# A nanobody against a Burkholderiaceae plasmid stabilization protein

The target was a plasmid stabilization protein from Burkholderiaceae, possibly a single domain of it. Its site comprised the N-terminal strand and the neighbouring helices, which the starting nanobody met mainly through CDR2 and CDR3.

Target sequence: MIVRLSDLAIAELEAIADYIARDNPRRVMTFVREIRDKCVSLAEMPFAFPLVPRFERHGVRHRVYGNYQIFYRIVGDPPTQIDVLHVLHGARDYAAVLF

Starting nanobody: QVQLVESGGGVVQTGDSLMLSCTVSGHTSSIKASGWFRQTPRKQREFVAAISSGSDMVIYGNSVKGRFTVSRDNAKNMVYLRMNSLKPEDTAVYFCAVSRKDILRFPKPEFVDYWGQGTQVTVSS

Modelled complex:
């Protein structure tokens, strides 16, 4: 099963990494590894995490990891691909970003 | 040291398909990500696509998603880019690239460790 990161998710990850790097460059390496691992593992358990409230008909799910949320969608029936749509800090209003 | 040799470039027409290949040789055991960039004159290299070495994680640039597919054959040390529905805007020199860093860092060219020499793709209207 393929895991695809969107251009928006990549841009969001780069912005978070740049912010972290200002004060803690070693944390950047562990942050990137942790998020990659959480994205890759979605292929093993695509339905394990809940649909986002108010976006259920769009099929968008979210996985909370620390202070971050990974928003994704499952492609195919049976599943063939995971699309990671966004990676956001948990306090952000994701409704404005998901549209 | 790692050497990258691209092949498969050429002149095609709008709507055509083309497959680029990249042979990766040398000290390849530390490579974590492989992929493709492209460049037109007077512009910086644009990220096209990346694939992880150990998992099936892929990333595509916004301008090529849905049209291009990156793949690899680890047994042959090959990286591929299949380009479908080609447009004149896809005209560029295409560079194979590899990195010892995480695939999530690959889209920024400063995190690429080795570059190929490039192969020209020209899409006629």
């Amino acid at each position: 099963m393929i895991v695809r990161l969107s251009d928006l998710a990549i841009a969001e990850l780069e912005a978070i990494a740049d912010y972290i790097a200002r004060d803690n460059p070693r944390r950047v390496m562990t942050f990137v590894r942790e998020i990659r691992d959480k994205c890759v593992s979605l292929a093993e358990m695509p339905f394990a995490f809940p649909l986002v409230p108010r976006f259920e008909r769009h099929g968008v799910r979210h996985r909370v990891y620390g202070n971050y949320q990974i928003f994704y969608r499952i492609v195919g029936d049976p599943p063939t691909q995971i699309d990671v749509l966004h990676v956001l800090h948990g306090a952000r209003d994701y409704a404005a970003v998901l549209f | 040291q790692v050497q990258l040799v691209e092949s498969g470039g050429g002149v095609v027409q709008t709507g055509d398909s083309l497959m680029l290949s990249c042979t990766v040789s040398g000290h390849t055991s530390s490579i974590k990500a492989s992929g493709w960039f492209r460049q037109t004159p007077r512009k910086q290299r644009e990220f096209v696509a990346a694939i992880s070495s150990g998992s099936d994680m892929v990333i595509y640039g916004n301008s090529v998603k849905g049209r291009f597919t990156v793949s690899r054959d680890n047994a042959k040390n090959m990286v591929y880019l299949r380009m479908n529905s080609l447009k004149p805007e896809d005209t560029a020199v295409y560079f194979c690239a590899v990195s010892r860093k995480d695939i999530l860092r690959f889209p920024k060219p400063e995190f690429v460790d080795y570059w190929g020499q490039g192969t020209q793709v020209t899409v006629s209207s």

Residues are numbered sequentially along each chain, without an antibody numbering scheme. All structures and effects here are model predictions, untested by experiment. Every mutation was made in the nanobody, and each mutant was built on and compared with the best design so far.

## The N-terminal side of CDR3

The first mutant changed aspartate 102 to arginine. Asp102 had rested against the target's Val32 and Arg36, forming a salt bridge with the latter. The binding prediction was a large loss, and the mutation was dropped. No reliable complex emerged, probably because the salt bridge had given way to two positive charges side by side.

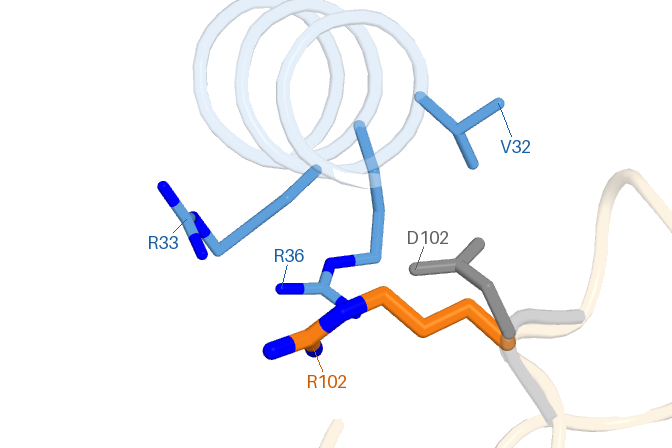
Aspartate 102 to arginine, overlaid on the earlier pose near the target's Val32, Arg33 and Arg36, with the old side chain gray, the new one orange and target residues blue. Only one of the repeated predictions is pictured each time, with dashes for its possible hydrogen bonds; a bond that most other predictions lack is treated as absent in the text.

Arginine 100 to valine replaced a residue with no lasting target contact. It was predicted to be favorable and was carried forward. Val100 made no lasting contact either, although the nanobody's Met57 now reached the target's Cys39. The benefit was presumably indirect, perhaps through the shape of CDR3.

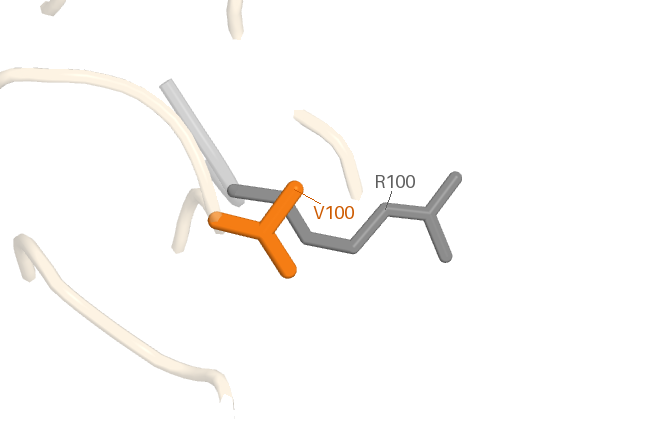
Arginine 100 to valine, with no target residue near enough to be drawn.

Aspartate 102 to proline again altered the residue paired with the target's Arg36. With it, the target was expected to be held far more weakly, so Asp102 stayed. The model found no dependable binding mode. Proline adds no repulsion, which suggested that losing the acid was itself costly, though backbone restriction may have contributed.

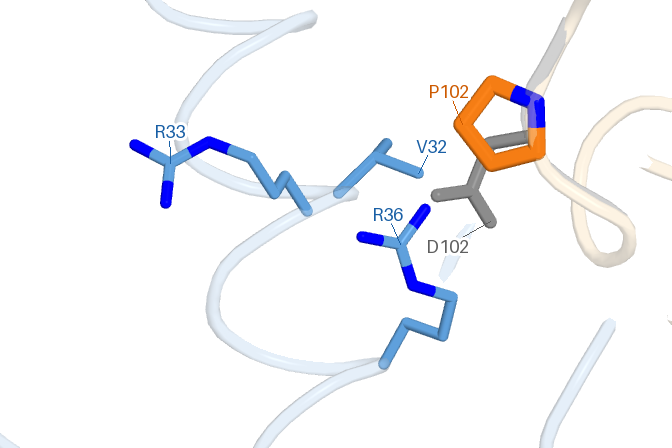
Aspartate 102 to proline, overlaid on the earlier pose near the target's Val32, Arg33 and Arg36.

## CDR2 and the target's N-terminal strand

Methionine 57 to leucine changed a side chain lying against the target's Leu5, Arg36, Cys39 and Val40. The predicted result was essentially no change, and the mutant was set aside. Leu57 kept only Leu5 and Val40, and the nanobody's Leu104 lost the target's Leu13. Methionine's long reach was apparently dispensable.

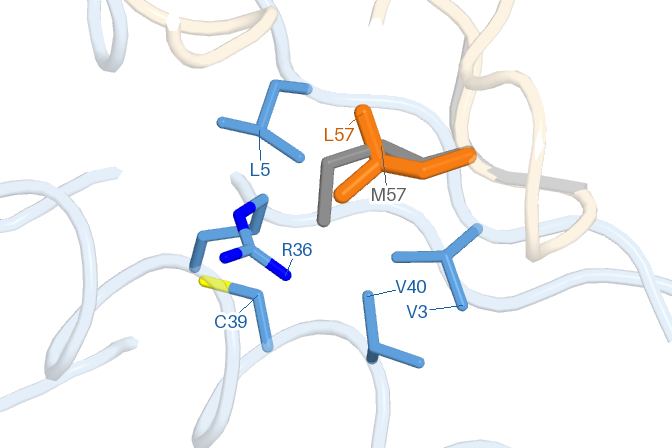
Methionine 57 to leucine among the target's Val3, Leu5, Arg36, Cys39 and Val40.

Methionine 57 to valine put a shorter residue among the same four neighbours. It was computed to be favorable and became the best design so far. Val57 only grazed the target's Val3, Leu5 and Val40, and the Leu104 contact with Leu13 again disappeared, so contacts did not explain the gain. Valine favors extended backbone more than methionine or leucine does, which may have suited a segment paired with the target's strand.

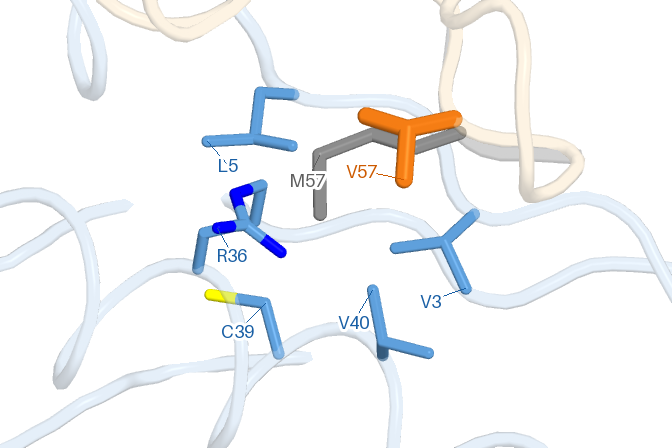
Methionine 57 to valine among the target's Val3, Leu5, Arg36, Cys39 and Val40.

Aspartate 56 to proline altered a residue that touched the target's Ile2 and shared a backbone hydrogen bond with its Val3. The target was predicted to be held about equally tightly, and Asp56 was retained. Pro56 preserved both interactions. Since proline has no amide hydrogen, the bond presumably used its carbonyl.

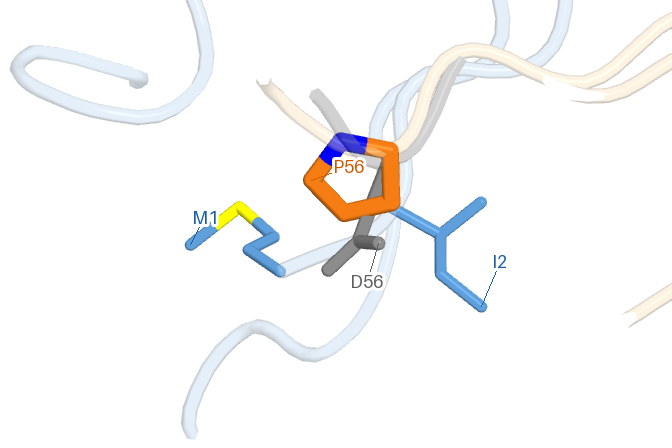
Aspartate 56 to proline beside the target's Met1 and Ile2.

## CDR3 and the helical face

Arginine 105 to leucine replaced a charged side chain resting on the target's Val32. The binding prediction was a gain, and the mutation was kept. Leu105 touched both Val32 and the target's Met29, a nonpolar pair that probably suited leucine better than arginine.

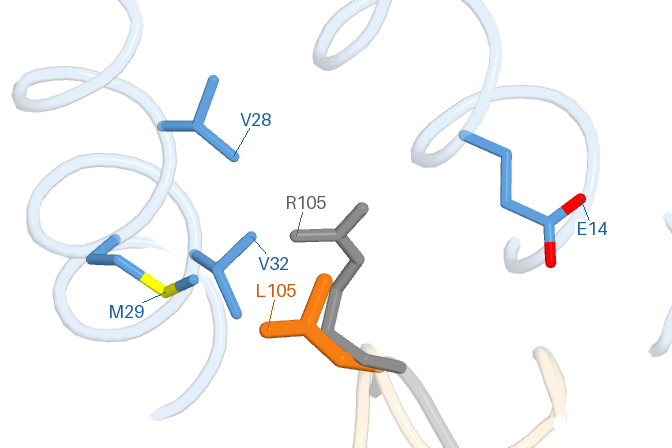
Arginine 105 to leucine near the target's Glu14, Val28, Met29 and Val32.

Proline 107 to leucine changed a residue seated on the target's Ile10. It was modelled as strongly unfavorable and was discarded. The complex could not be placed with confidence. Leucine is also nonpolar, so the loop may have needed proline's rigidity or compactness.

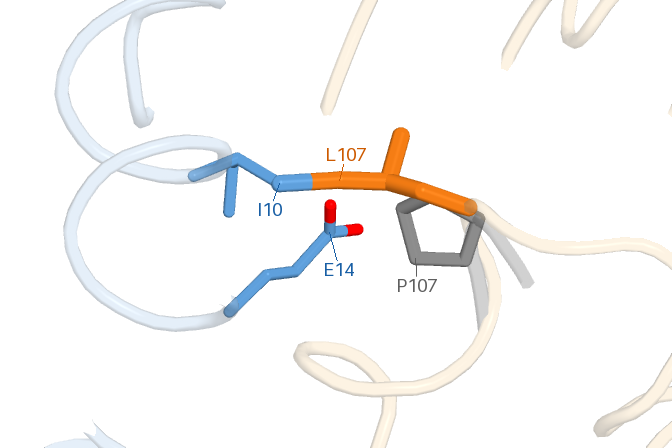
Proline 107 to leucine near the target's Ile10 and Glu14.

Leucine 105 to isoleucine reshaped the side chain spanning the target's Met29 and Val32. The target was expected to be held more weakly, so Leu105 stayed. Ile105 kept Met29 but lost Val32. Branching nearer the backbone probably prevented it from covering both.

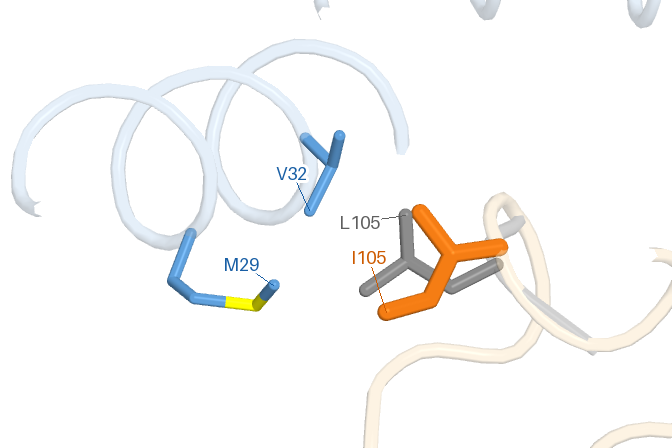
Leucine 105 to isoleucine beside the target's Met29 and Val32.

The next mutant combined leucine 104 to isoleucine with lysine 108 to arginine. Leu104 had contacted the target's Leu5, Val32, Ile35 and Arg36, while Lys108 lay against its Glu14 and formed a salt bridge with its Asp18. The prediction for the pair was a gain in binding, and both were carried forward. Ile104 exchanged Leu5 for Leu13, and the nanobody's Val57 and Ile59 settled against Leu5. Arg108 formed salt bridges with both Glu14 and Asp18, as its broad guanidinium group allows. Better packing, better charge pairing or both could have been responsible.

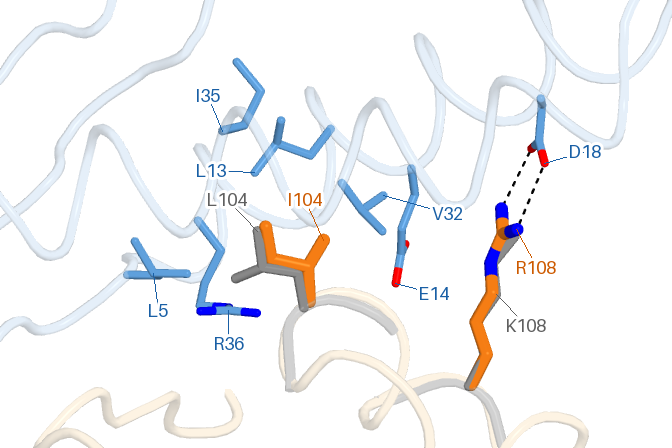
Leucine 104 to isoleucine and lysine 108 to arginine, with the target's Leu5, Leu13, Glu14, Asp18, Val32, Ile35 and Arg36.

Arginine 108 to serine altered the residue bridging the target's Glu14 and Asp18. It was predicted to be strongly unfavorable and was not kept. Ser108 merely brushed Glu14, both salt bridges vanished, and the nanobody's Ile104 lost the target's Ile35. This acidic patch appeared to need a long, positive side chain.

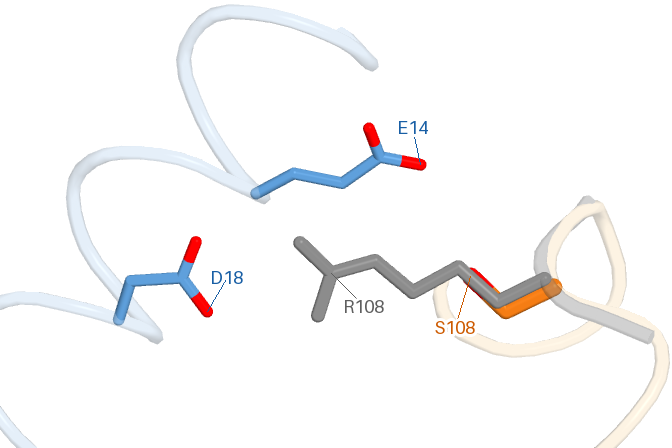
Arginine 108 to serine facing the target's Glu14 and Asp18.

Isoleucine 103 to tryptophan enlarged a residue lying against the target's Arg36. The target was computed to be held far more weakly, and Ile103 remained. No trustworthy complex was obtained. The indole ring may have crowded Arg36 or distorted the loop beside the nanobody's Asp102.

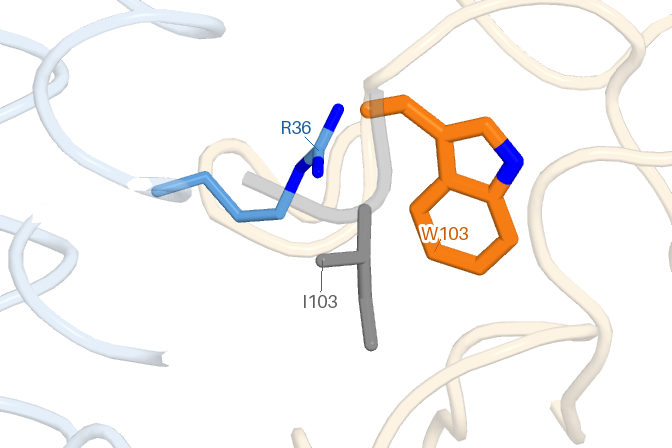
Isoleucine 103 to tryptophan, overlaid on the earlier pose beside the target's Arg36.

## CDR2 and CDR3 across the site

One mutant paired isoleucine 59 to tryptophan with arginine 108 to lysine. Ile59 had touched the target's Leu5 and Ile10, and Arg108 had bridged its Glu14 and Asp18. The binding prediction was a large loss, and neither mutation was kept. The model gave no reliable arrangement of the two chains. Earlier designs had docked with Lys108, making tryptophan's bulk the likelier cause, although it was not tried alone.

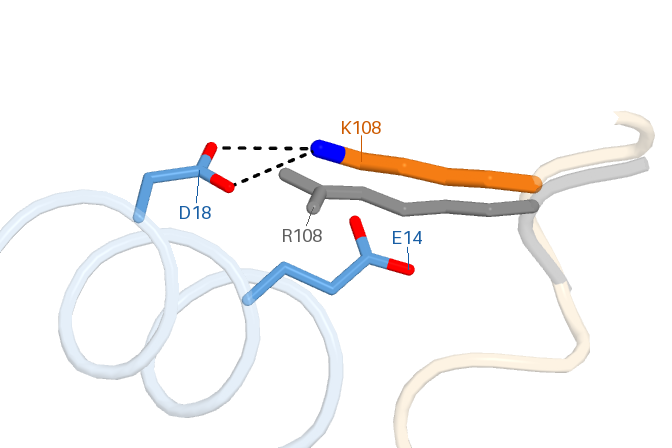
Arginine 108 to lysine facing the target's Glu14 and Asp18.

Aspartate 56 to threonine revisited the residue touching the target's Ile2 and hydrogen-bonded to its Val3. It had essentially no predicted effect and was set aside. Thr56 kept the backbone bond but lost Ile2, and the nanobody's Ser55 lost the target's Val40. As with proline, the backbone seemed to matter more than the side chain.

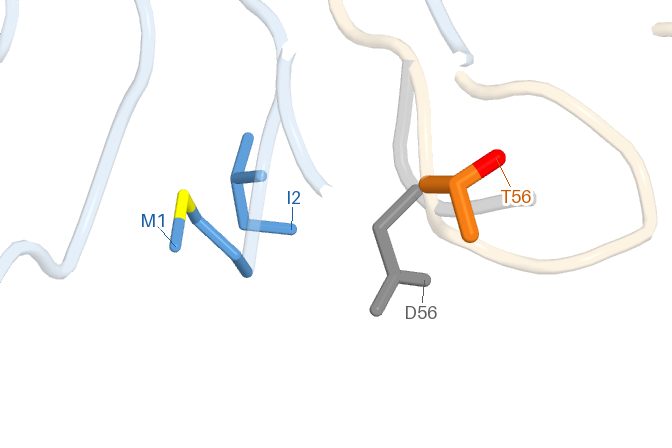
Aspartate 56 to threonine beside the target's Met1 and Ile2.

Valine 58 to glutamine changed a residue that lay against the target's Ile2 and Arg4 and made backbone hydrogen bonds with its Val3 and Leu5. The target was expected to be held more weakly, so Val58 stayed. Gln58 retained the bonds and Ile2 but lost Arg4. The nanobody's Val57 and Ile59 also lost the target's Leu5, and Ile104 lost Ile35. A flexible polar residue probably supported the strand and its packing less well.

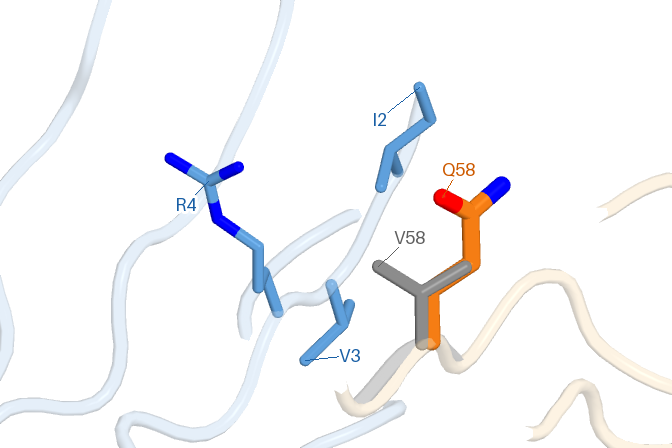
Valine 58 to glutamine beside the target's Ile2, Val3 and Arg4.

Proline 107 to isoleucine again replaced the ring resting on the target's Ile10. The computed result was a large loss in binding, and Pro107 was retained. Ile107 touched both Ile10 and Glu14, but the nanobody's framework Lys65 lost its salt bridge with the target's Asp7 and approached the like-charged Arg4. Together with the leucine mutant, this suggested that proline helped set the loop's shape and the nanobody's seating.

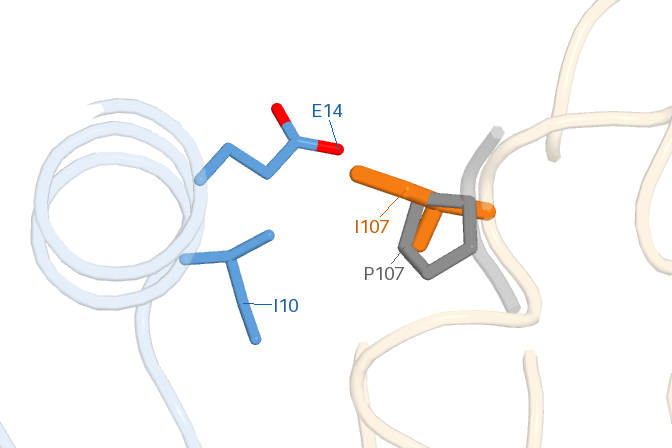
Proline 107 to isoleucine near the target's Ile10 and Glu14.

Serine 55 to lysine was combined with aspartate 102 to leucine. Ser55 had touched the target's Val40, while Asp102 touched Val32 and paired with Arg36. The combination was predicted to be strongly unfavorable and was dropped. No dependable complex resulted. Loss of the salt bridge fitted the other mutants at 102, but Lys55 may have contributed.

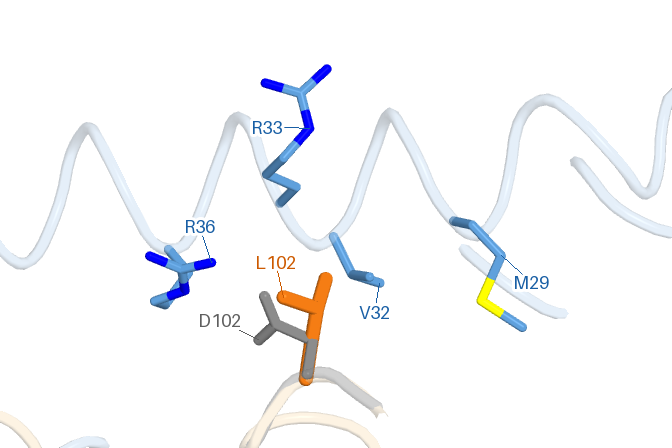
Aspartate 102 to leucine, overlaid on the earlier pose near the target's Met29, Val32, Arg33 and Arg36.

## The resulting design

The best design overall carried methionine 57 to valine, arginine 100 to valine, leucine 104 to isoleucine, arginine 105 to leucine and lysine 108 to arginine. It was predicted to bind far better than the starting nanobody, and its interface was modelled with confidence.

Final nanobody: QVQLVESGGGVVQTGDSLMLSCTVSGHTSSIKASGWFRQTPRKQREFVAAISSGSDVVIYGNSVKGRFTVSRDNAKNMVYLRMNSLKPEDTAVYFCAVSVKDIILFPRPEFVDYWGQGTQVTVSS

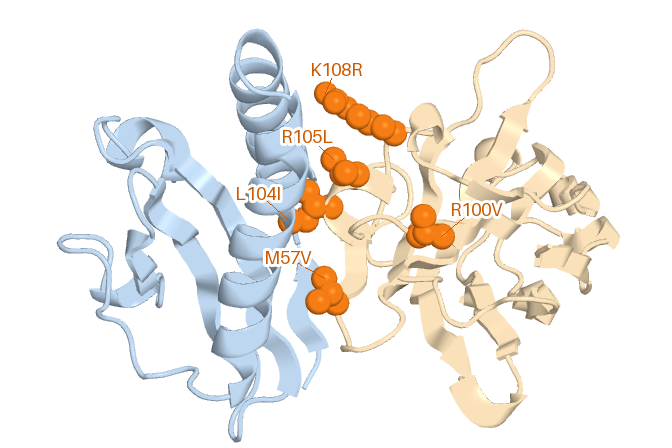
The whole final complex, with the target pale blue, the nanobody pale orange and side chains that differ from the start as orange spheres.

## What the target wants from a binder

Along the target's N-terminal strand, the predictions favored backbone pairing from nanobody positions 56 and 58, with branched nonpolar side chains at 57 to 59. Position 56 tolerated varied side chains. Framework residues Tyr60, Asn62 and Lys65 extended this contact to the target's Arg4 and Asp7.

On the helices, they favored aliphatic residues at nanobody positions 103 to 105, with Ile104 among the target's Leu13, Val32 and Ile35 and Leu105 across its Met29 and Val32. Complementary charges flanked this patch: Asp102 against the target's Arg36, and a long basic residue at 108, arginine in the best design, against its Glu14 and Asp18. Proline was preferred at 107, on the target's Ile10, and valine at 100, away from direct contact.

The predictions argued against removing either of these charges, replacing Pro107 with a larger aliphatic residue, or placing glutamine at 58, isoleucine at 105 or tryptophan at 103. Tryptophan at 59 was also suspect, though it appeared only in a double mutant.